# An antibody Fv against Plasmodium falciparum thioredoxin 2

The surface covered by the binder comprised a helical stretch and neighbouring loops on the thioredoxin domain of Plasmodium falciparum thioredoxin 2. All structures and binding outcomes described here were computed, not measured.

Target sequence: LRMFKKVPRLQQNGSNIINGVNMKNTVIVLYFFAKWCQACTMQSTEMDKLQKYYGKRIYLLKVDLDKNESLARKFSVKSLPTIILLKNKTMLARKDHFVSSNDLIALIKKHL

Starting Fv: VH: QVQLQESGPGLVKPSETLSLTCTVSGFSGEELVIHWVRQAPGKGLEWLGVIDDEGDTSYNTPFTSRLTISVDTSKNQFSLKLSSVTAADTAVYYCAREFFGYFEHWGQGTLVTVSS VL: EIVLTQSPDFQSVTPKEKVTITCRASQSVGMYLHWYQQKPDQSPKLLIKHATILVSGIPSRFSGSGSGTDFTLTINSLEAEDAATYYCQQAHSTLYTFGQGTKLEIK

This is the structural model for those sequences.
């Protein structure tokens, strides 16, 4: 079962994160992490692999929870790591736990 | 500005049910995870339990048979019921909102005295 | 149940001194350990989240350290307004617990 919801409005708050979110027809990958999150060390490695695989075909936004709490609240982030796939302001998928780069590669392929 | 306000009777007779309400305001539609914490006079903080806005609960072990926490999402009201109270249940009762395991917002607390 | 044991239970301190409060967990809680300040007749106030992160608006004289089972709250130059009871709290399991509290008084 897939649920498509509107992306919460992204607000300028002094971060460069917002500048990249509204790219038409580009898959945007929001990766929420924090330095106190044990699983995020492994997830960050997988996100680096994902970026290498897709290059410019995706836009990876690494979002530090402790510096972006309002954005995390707007996306209802309740656990870390959290990965959200967006395209054209539509949520394509959401993972509230560790996910491998191979699984993310396969998931993104469906929407390119 | 998220605000929490506890309300309920300040005096409850032994063996009866303590009933409190936490009203939450000032949030922008984000999910709410509400905990109840109490503090007996001169004592430390004691965690009672938690509920999310979907109604899923978890209770501290000594209270599993007596404690019920519930939510009315239409009113953003969270309720605590503690049955069969004794003098040991005399305490200030707080509701608090969680974010990633910490309590960022607390109500002012309400004293409930259990006395004949 | 994860038991949090604070030390000391009570300390009388002189302004401008460095104060150290410890919290020991009965099993590892990773970095999911938080510190609160409570003044008489007030609700607890969050000071430190996730062991080391100072909450916005809290004076920089407060700091936190540790991970796993051993945690420390430090006040580097005590102010008179810091007289209060301090609690640690863990969120590693769904069964949350608080330490018993450490009361600081000003000499």
């Amino acid at each position: 079962l897939r649920m498509f919801k509107k992306v919460p409005r992204l607000q300028q708050n002094g971060s460069n994160i917002i500048n990249g979110v509204n790219m038409k027809n580009t898959v945007i990958v929001l990766y929420f992490f924090a330095k106190w999150c044990q699983a995020c060390t492994m997830q960050s490695t997988e996100m680096d692999k994902l970026q290498k695989y897709y290059g410019k075909r995706i836009y990876l936004l690494k979002v530090d929870l402790d510096k972006n709490e309002s954005l995390a609240r707007k996306f209802s982030v309740k656990s870390l790591p959290t990965i959200i796939l967006l395209k054209n302001k539509t949520m394509l998928a959401r993972k509230d736990h560790f996910v491998s780069s191979n699984d993310l590669i396969a998931l993104i392929k469906k929407h390119l | 500005q998220v605000q929490l306000q506890e309300s309920g009777p300040g005096l409850v007779k032994p063996s009866e049910t303590l009933s409190l309400t936490c009203t939450v305001s000032g949030f922008s539609g984000e999910e709410l995870v509400i905990h109840w914490v109490r503090q007996a006079p001169g004592k430390g903080l004691e965690w009672l339990g938690v509920i999310d806005d979907e109604g899923d609960t978890s209770y501290n072990t000594p209270f599993t048979s007596r404690l019920t926490i519930s939510v009315d999402t239409s009113k953003n009201q969270f309720s605590l019921k503690l049955s069969s109270v004794t003098a040991a249940d005399t305490a200030v009762y707080y509701c608090a909102r969680e974010f990633f395991g910490y309590f960022e917002h607390w109500g002012q607390g309400t004293l409930v005295t259990v006395s004949s | 149940e994860i038991v949090l044991t604070q030390s000391p239970d009570f300390q009388s301190v002189t302004p401008k001194e460095k104060v150290t409060i410890t919290c020991r967990a009965s099993q590892s809680v990773g970095m999911y350990l938080h510190w609160y300040q409570q003044k008489p007749d007030q609700s607890p106030k969050l000071l430190i989240k996730h062991a080391t992160i100072l909450v916005s608006g809290i004076p920089s004289r407060f700091s936190g350290s540790g991970s796993g089972t051993d945690f420390t709250l430090t006040i580097n130059s005590l102010e008179a307004e810091d007289a209060a009871t301090y609690y640690c709290q863990q969120a590693h399991s769904t069964l949350y617990t608080f330490g018993q509290g450490t009361k600081l008084e000003i000499k």

Binder residues are labelled heavy or light and numbered sequentially along each chain, not by an antibody scheme. The starting Fv, the first lead, could not be placed reliably on the target.

## Mutant 1

The outcome of heavy p.Glu31Pro, heavy p.Glu104Asp and light p.Ile53Val was a predicted gain in binding. A defined complex emerged, in which heavy Pro31 rested on target Ser76, heavy Asp104 in CDR-H3 formed a salt bridge with target Arg73, and light Val53 in CDR-L2 lay against target Asp66. Smaller side chains may have fitted more easily, although no single substitution could be credited. This mutant became the current lead.

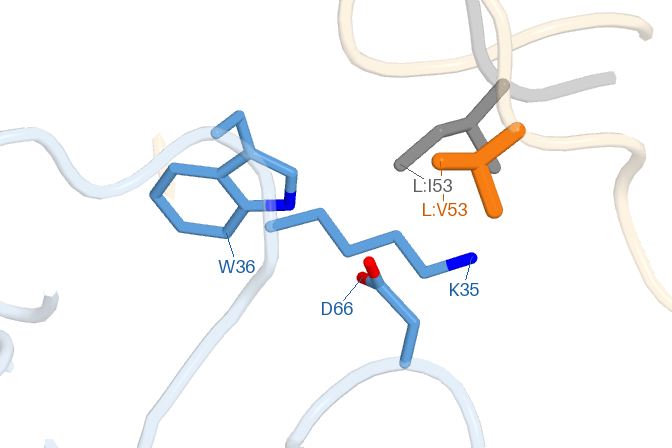
Light p.Ile53Val beside target Lys35, Trp36 and Asp66, with the old side chain gray, the new one orange and target residues blue. Dashes in these pictures mark polar contacts in a single prediction; a bond that most other predictions lack is treated as absent in the text.

## Mutant 2

The variant with light p.Met31Ser, p.Val53Thr and p.His92Lys was set against the current lead: the two were predicted to bind about equally. Light Ser31 and Thr53 only grazed target Trp36 and Asp66, where their predecessors had packed, and light position 92 remained without a stable partner. Light Tyr32 and His50 lost contacts with target Trp36, while heavy Asp53 and Glu54 gained salt bridges to target Arg2, and heavy Glu98 a backbone hydrogen bond to target Arg73. These shifts may have cancelled out, and the lead was retained.

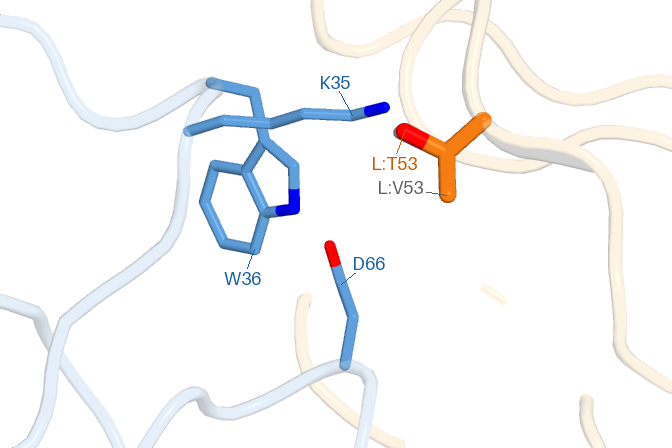
Light p.Val53Thr near target Lys35, Trp36 and Asp66, with the old binder superimposed on the new pose.

## Mutant 3

For heavy p.Thr57Lys with light p.Ser93Asn, the consequence was that predicted binding held. Neither position, in CDR-H2 and CDR-L3 respectively, engaged the target steadily before or after. Target Lys78 lost its salt bridge with heavy Asp53 but gained contact with heavy Pro31. Neither substitution was kept.

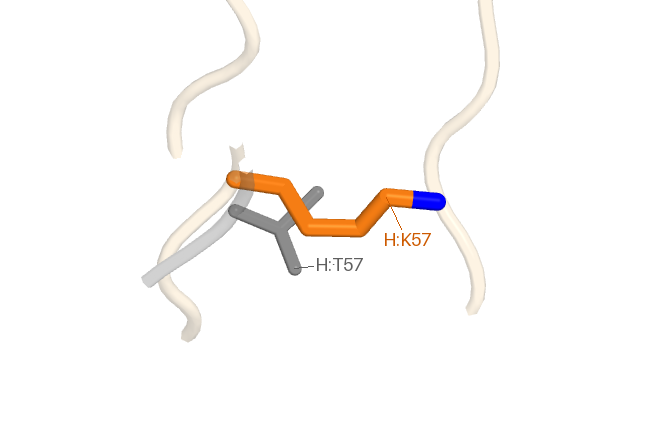
Heavy p.Thr57Lys, with no target residue near enough to be drawn.

## Mutant 4

Next came heavy p.Asp53Arg, heavy p.Phe99Gln and light p.Lys49Arg, which greatly worsened predicted binding and left no reliable complex. In the lead, heavy Asp53 had paired with target Lys78, heavy Phe99 had covered target Leu65, Glu69 and Arg73, and the light framework residue Lys49 had bridged target Asp66 and Glu69. Charge repulsion and the loss of an aromatic face against the helix were plausible causes, but the effects could not be separated. The mutant was discarded.

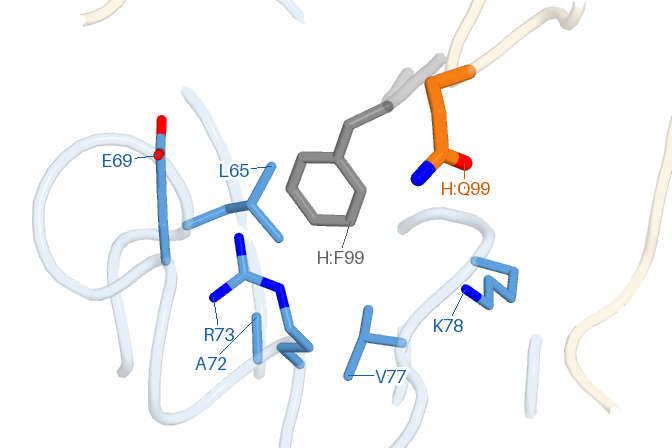
Heavy p.Phe99Gln among target Leu65, Glu69, Ala72, Arg73, Val77 and Lys78.

## Mutant 5

The outcome of heavy p.Asp104Ile was a large loss of predicted binding. The aspartate had paired with target Arg73; with isoleucine, which offers a guanidinium group neither charge nor hydrogen bonds, the Fv had no dependable placement. This single substitution suggested that the arginine needed an acidic partner. The lead kept its aspartate.

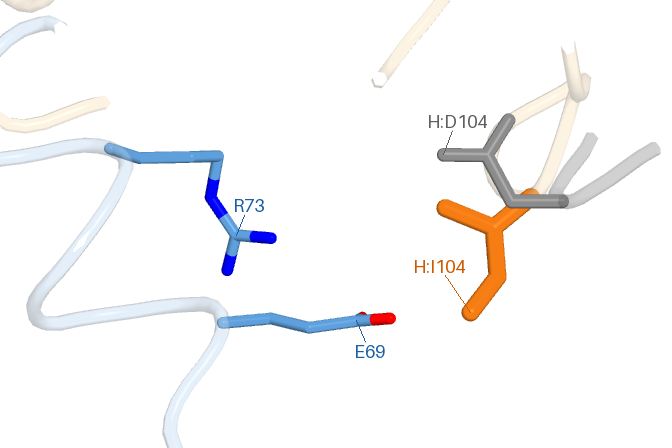
Heavy p.Asp104Ile beside target Glu69 and Arg73.

## Mutant 6

The variant with heavy p.Arg97Tyr and p.Phe100Asn, compared with the current lead, was predicted to bind far more weakly. Heavy Arg97 had stood near the like charge of target Arg73, while heavy Phe100 had nestled among target Trp36, Leu65 and the loop from Val77 to Leu80. No credible complex remained, and the mutant was dropped. A small polar asparagine probably could not replace the ring in this largely hydrophobic site, although the tyrosine may also have contributed.

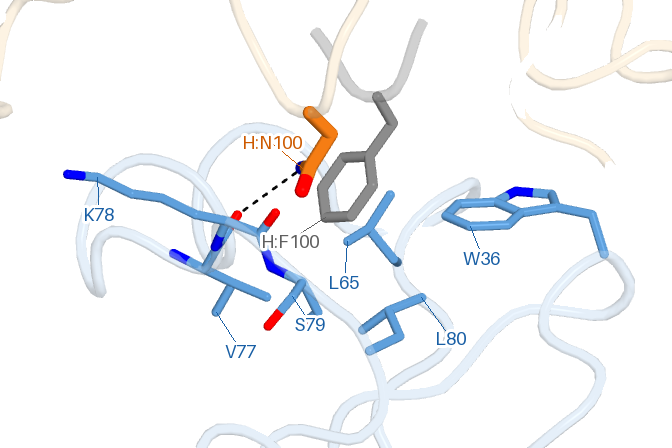
Heavy p.Phe100Asn among target Trp36, Leu65 and Val77 to Leu80.

## Mutant 7

With heavy p.Pro31Asp, light p.Val53Ile and light p.Ala91Gly, modelled binding held steady. Where proline had simply packed, heavy Asp31 hydrogen-bonded to target Ser76, and it also formed a salt bridge with target Lys78. Light Ile53 reached target Lys35 as well as Asp66, light Thr52 gained a hydrogen bond to that lysine, and light position 91 stayed unengaged. The added polar bonds may only have repaid the cost of displacing water. The lead was unchanged.

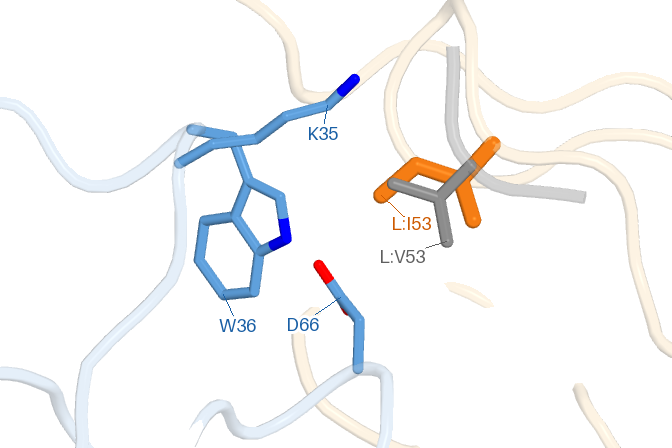
Light p.Val53Ile beside target Lys35, Trp36 and Asp66.

## Mutant 8

The next case was light p.Thr52Ser, which tended to leave predicted binding alone. This CDR-L2 threonine had made no lasting contact in the lead, and serine merely brushed target Lys35; elsewhere, heavy Asp53 settled against target Lys78. The missing methyl group apparently mattered little, and the substitution was not adopted.

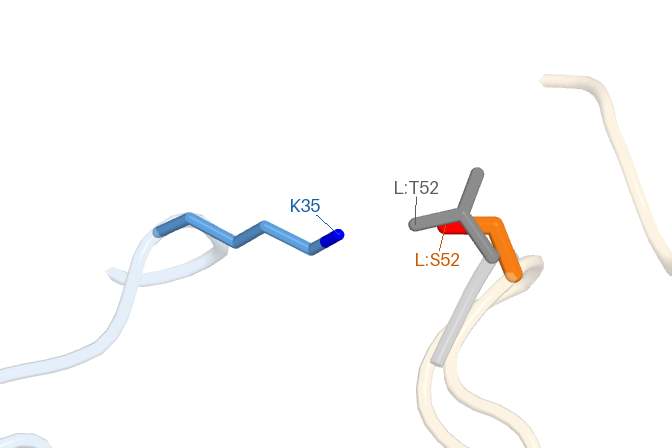
Light p.Thr52Ser near target Lys35.

## Mutant 9

The result of heavy p.Tyr102Lys was a gain in computed binding. In CDR-H3, the tyrosine's hydrogen bond to target Glu69 gave way to a salt bridge. A full positive charge probably suited this carboxylate better, enough to outweigh a lost hydrogen bond between light His50 and target Trp36 and the new proximity of heavy Asp104 to the like-charged target Glu69. This mutant became the current lead.

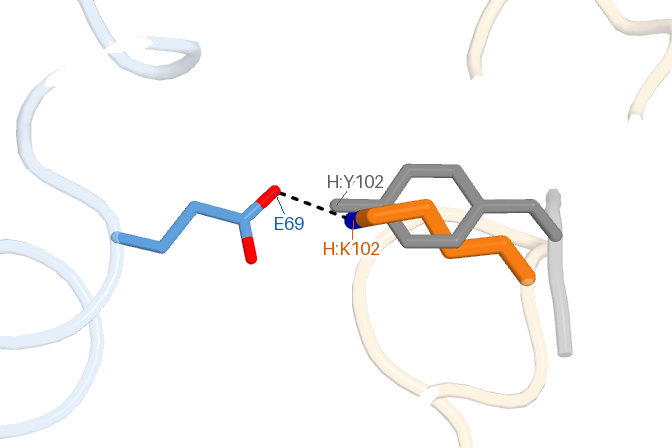
Heavy p.Tyr102Lys beside target Glu69.

## Mutant 10

The variant with heavy p.Glu54Trp and p.Arg97Gln was weighed against the current lead: it was predicted to bind more weakly. Heavy Glu54 had skimmed target Lys78, whereas tryptophan found no steady partner. Heavy Gln97 removed a like charge near target Arg73 but scarcely touched it. Heavy Pro31 moved from target Ser76 to Arg2, leaving the serine to heavy Glu30. These contacts did not clearly explain the decline, and the lead stood.

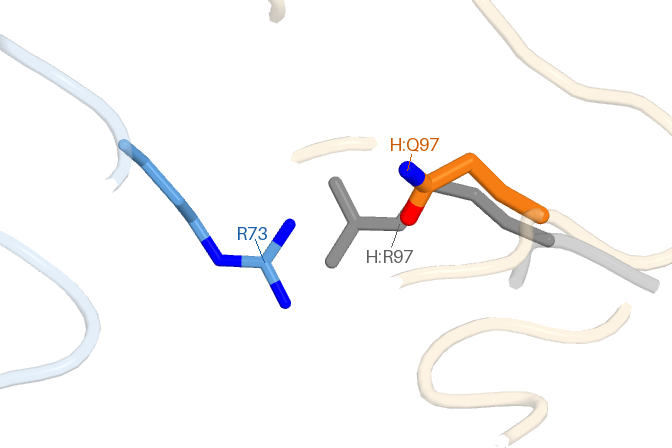
Heavy p.Arg97Gln near target Arg73.

## Mutant 11

For heavy p.Arg97Asp with p.Asp104Lys, the predicted consequence was little change in binding. Heavy Lys104 made no stable contact, but heavy Asp97 took over the salt bridge to target Arg73. Light Lys49 switched its salt bridge from target Glu69 to Asp66, and heavy Pro31 left target Ser76. Read alongside mutant 5, this implied that the acid facing target Arg73 could come from either position. The swap was not retained.

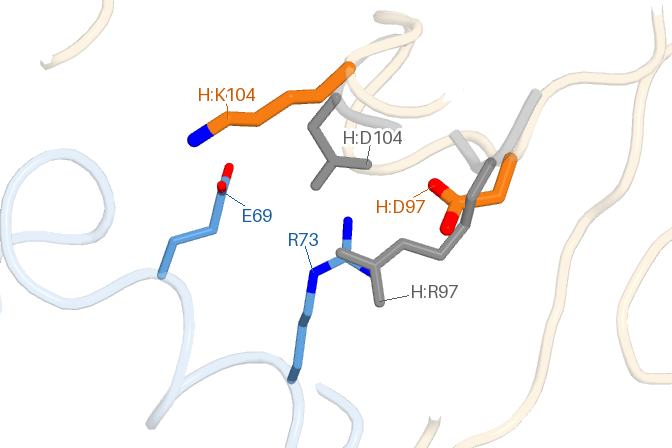
Heavy p.Arg97Asp and p.Asp104Lys with target Glu69 and Arg73.

## Mutant 12

Then came heavy p.Lys102Glu, light p.Met31Ser and light p.Val53Ile, which sharply worsened modelled binding and left the complex undefined. The replaced residues had contacted target Glu69, Trp36 and Asp66, respectively. Each light substitution had appeared in a neutral mutant, so suspicion fell, without proof, on heavy Glu102, which put an acid where a base had paired with target Glu69. The lead was kept.

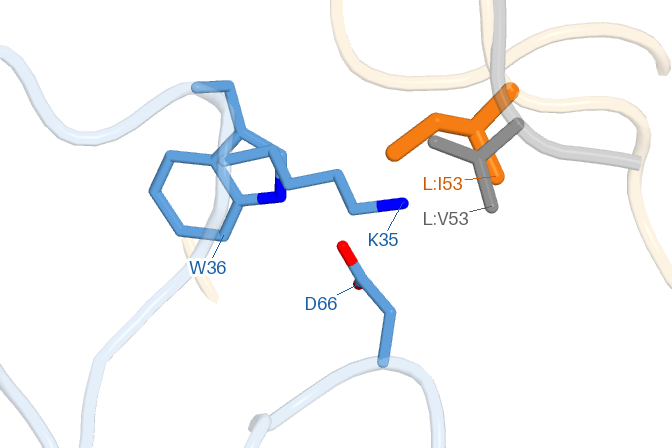
Light p.Val53Ile with target Lys35, Trp36 and Asp66.

## Mutant 13

The outcome of the reversions heavy p.Pro31Glu and p.Lys102Tyr was a large predicted loss of binding. The lead's packing on target Ser76 and salt bridge to target Glu69 gave way to an uncertain placement. Since this mutant differed from mutant 1 only at heavy position 31, glutamate there appeared harmful. Charge alone was an unlikely reason, as aspartate had been tolerated in mutant 7; length or the shape of CDR-H1 may have mattered. Neither reversion was kept.

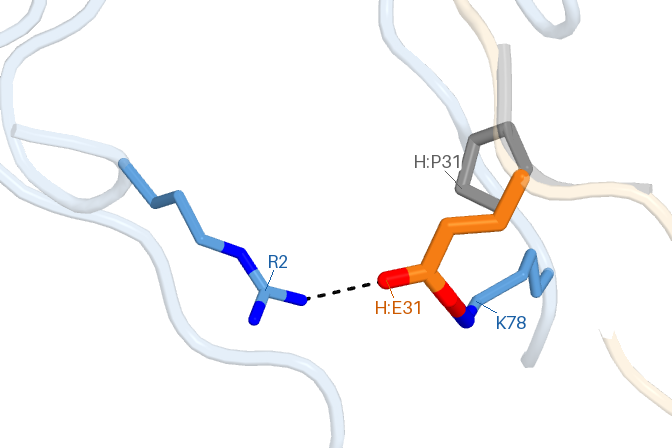
Heavy p.Pro31Glu near target Arg2 and Lys78, with the old binder superimposed on the new pose.

## Mutant 14

The variant with heavy p.Lys102Tyr and light p.Val53Arg, relative to the current lead, was expected to bind far more weakly. It gave up the lysine paired with target Glu69 and the valine against target Asp66, and could not be positioned reliably. Only light Arg53 distinguished it from mutant 1. Although arginine can pair with aspartate, it may have been too bulky here, or repelled by target Lys35. The mutant was set aside.

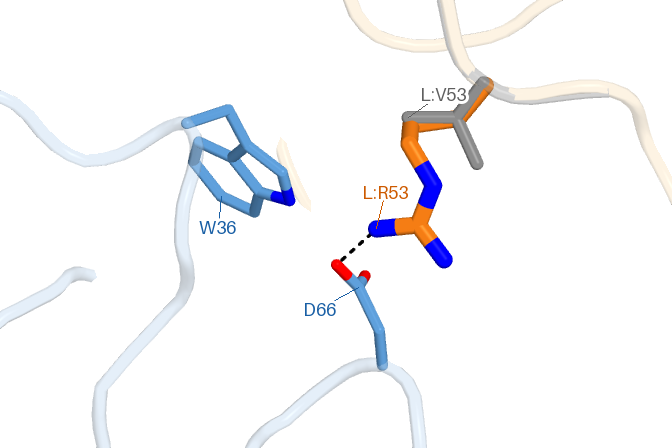
Light p.Val53Arg near target Trp36 and Asp66, with the old binder superimposed on the new pose.

## Mutant 15

With light p.Met31Ala and p.Ala91Gly, predicted binding improved. In CDR-L1, alanine still lay against target Trp36, as methionine had, whereas the polar serine of mutant 2 had only grazed it. Light position 91 made no steady contact in either form. A compact nonpolar group may have suited the indole ring, but the contacts did not explain the gain or assign it to either substitution. Both were carried forward.

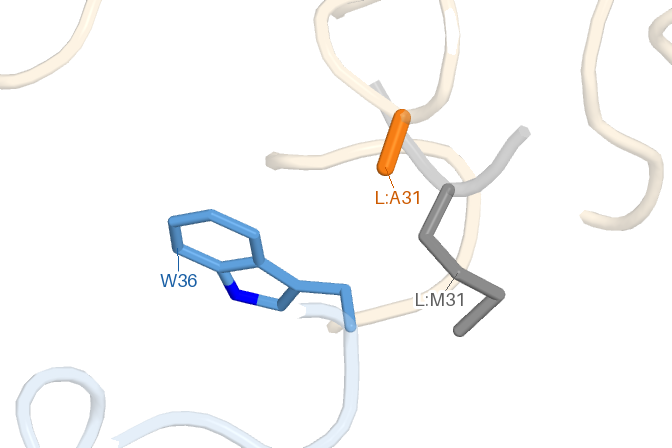
Light p.Met31Ala beside target Trp36.

## The resulting design

Mutant 15 was the best overall, combining heavy Pro31, Lys102 and Asp104 with light Ala31, Val53 and Gly91. It was predicted to bind far better than the starting Fv, with moderate confidence in the modelled interface.

Final Fv: VH: QVQLQESGPGLVKPSETLSLTCTVSGFSGEPLVIHWVRQAPGKGLEWLGVIDDEGDTSYNTPFTSRLTISVDTSKNQFSLKLSSVTAADTAVYYCAREFFGKFDHWGQGTLVTVSS VL: EIVLTQSPDFQSVTPKEKVTITCRASQSVGAYLHWYQQKPDQSPKLLIKHATVLVSGIPSRFSGSGSGTDFTLTINSLEAEDAATYYCQQGHSTLYTFGQGTKLEIK

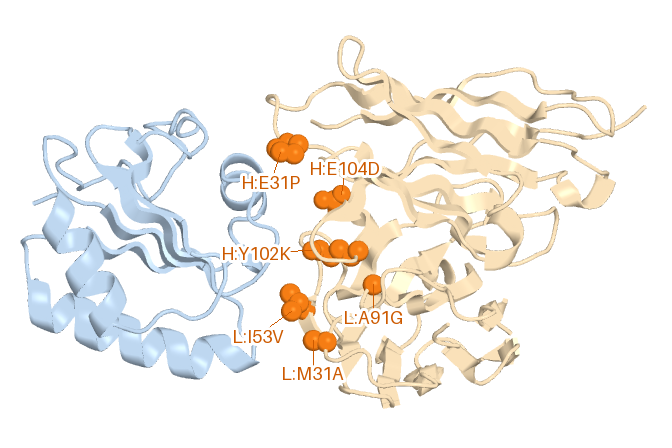
The whole final complex, with the target pale blue, the binder pale orange and side chains that differ from the start shown as orange spheres.

## What the target asked of a binder

The predictions favored an interface centred on CDR-H3, with aromatic heavy Phe99 against the target helix and heavy Phe100 among target Trp36, Leu65 and the Val77 to Leu80 loop. Complementary charges surrounded these rings: heavy Lys102 and light Lys49 for target Glu69, heavy Asp53 for target Lys78, and an aspartate at heavy position 104, or alternatively 97, for target Arg73. In the light chain, small Ala31 and the rings of Tyr32 and His50 met target Trp36, while compact Val53 met target Asp66.

The predictions disfavored leaving target Arg73 without an acid and, at least alongside heavy Tyr102, placing glutamate at heavy position 31 or arginine at light position 53. Polar replacements for either phenylalanine and charge reversals at heavy positions 53 and 102 also appeared best avoided, although each was tried only together with other substitutions.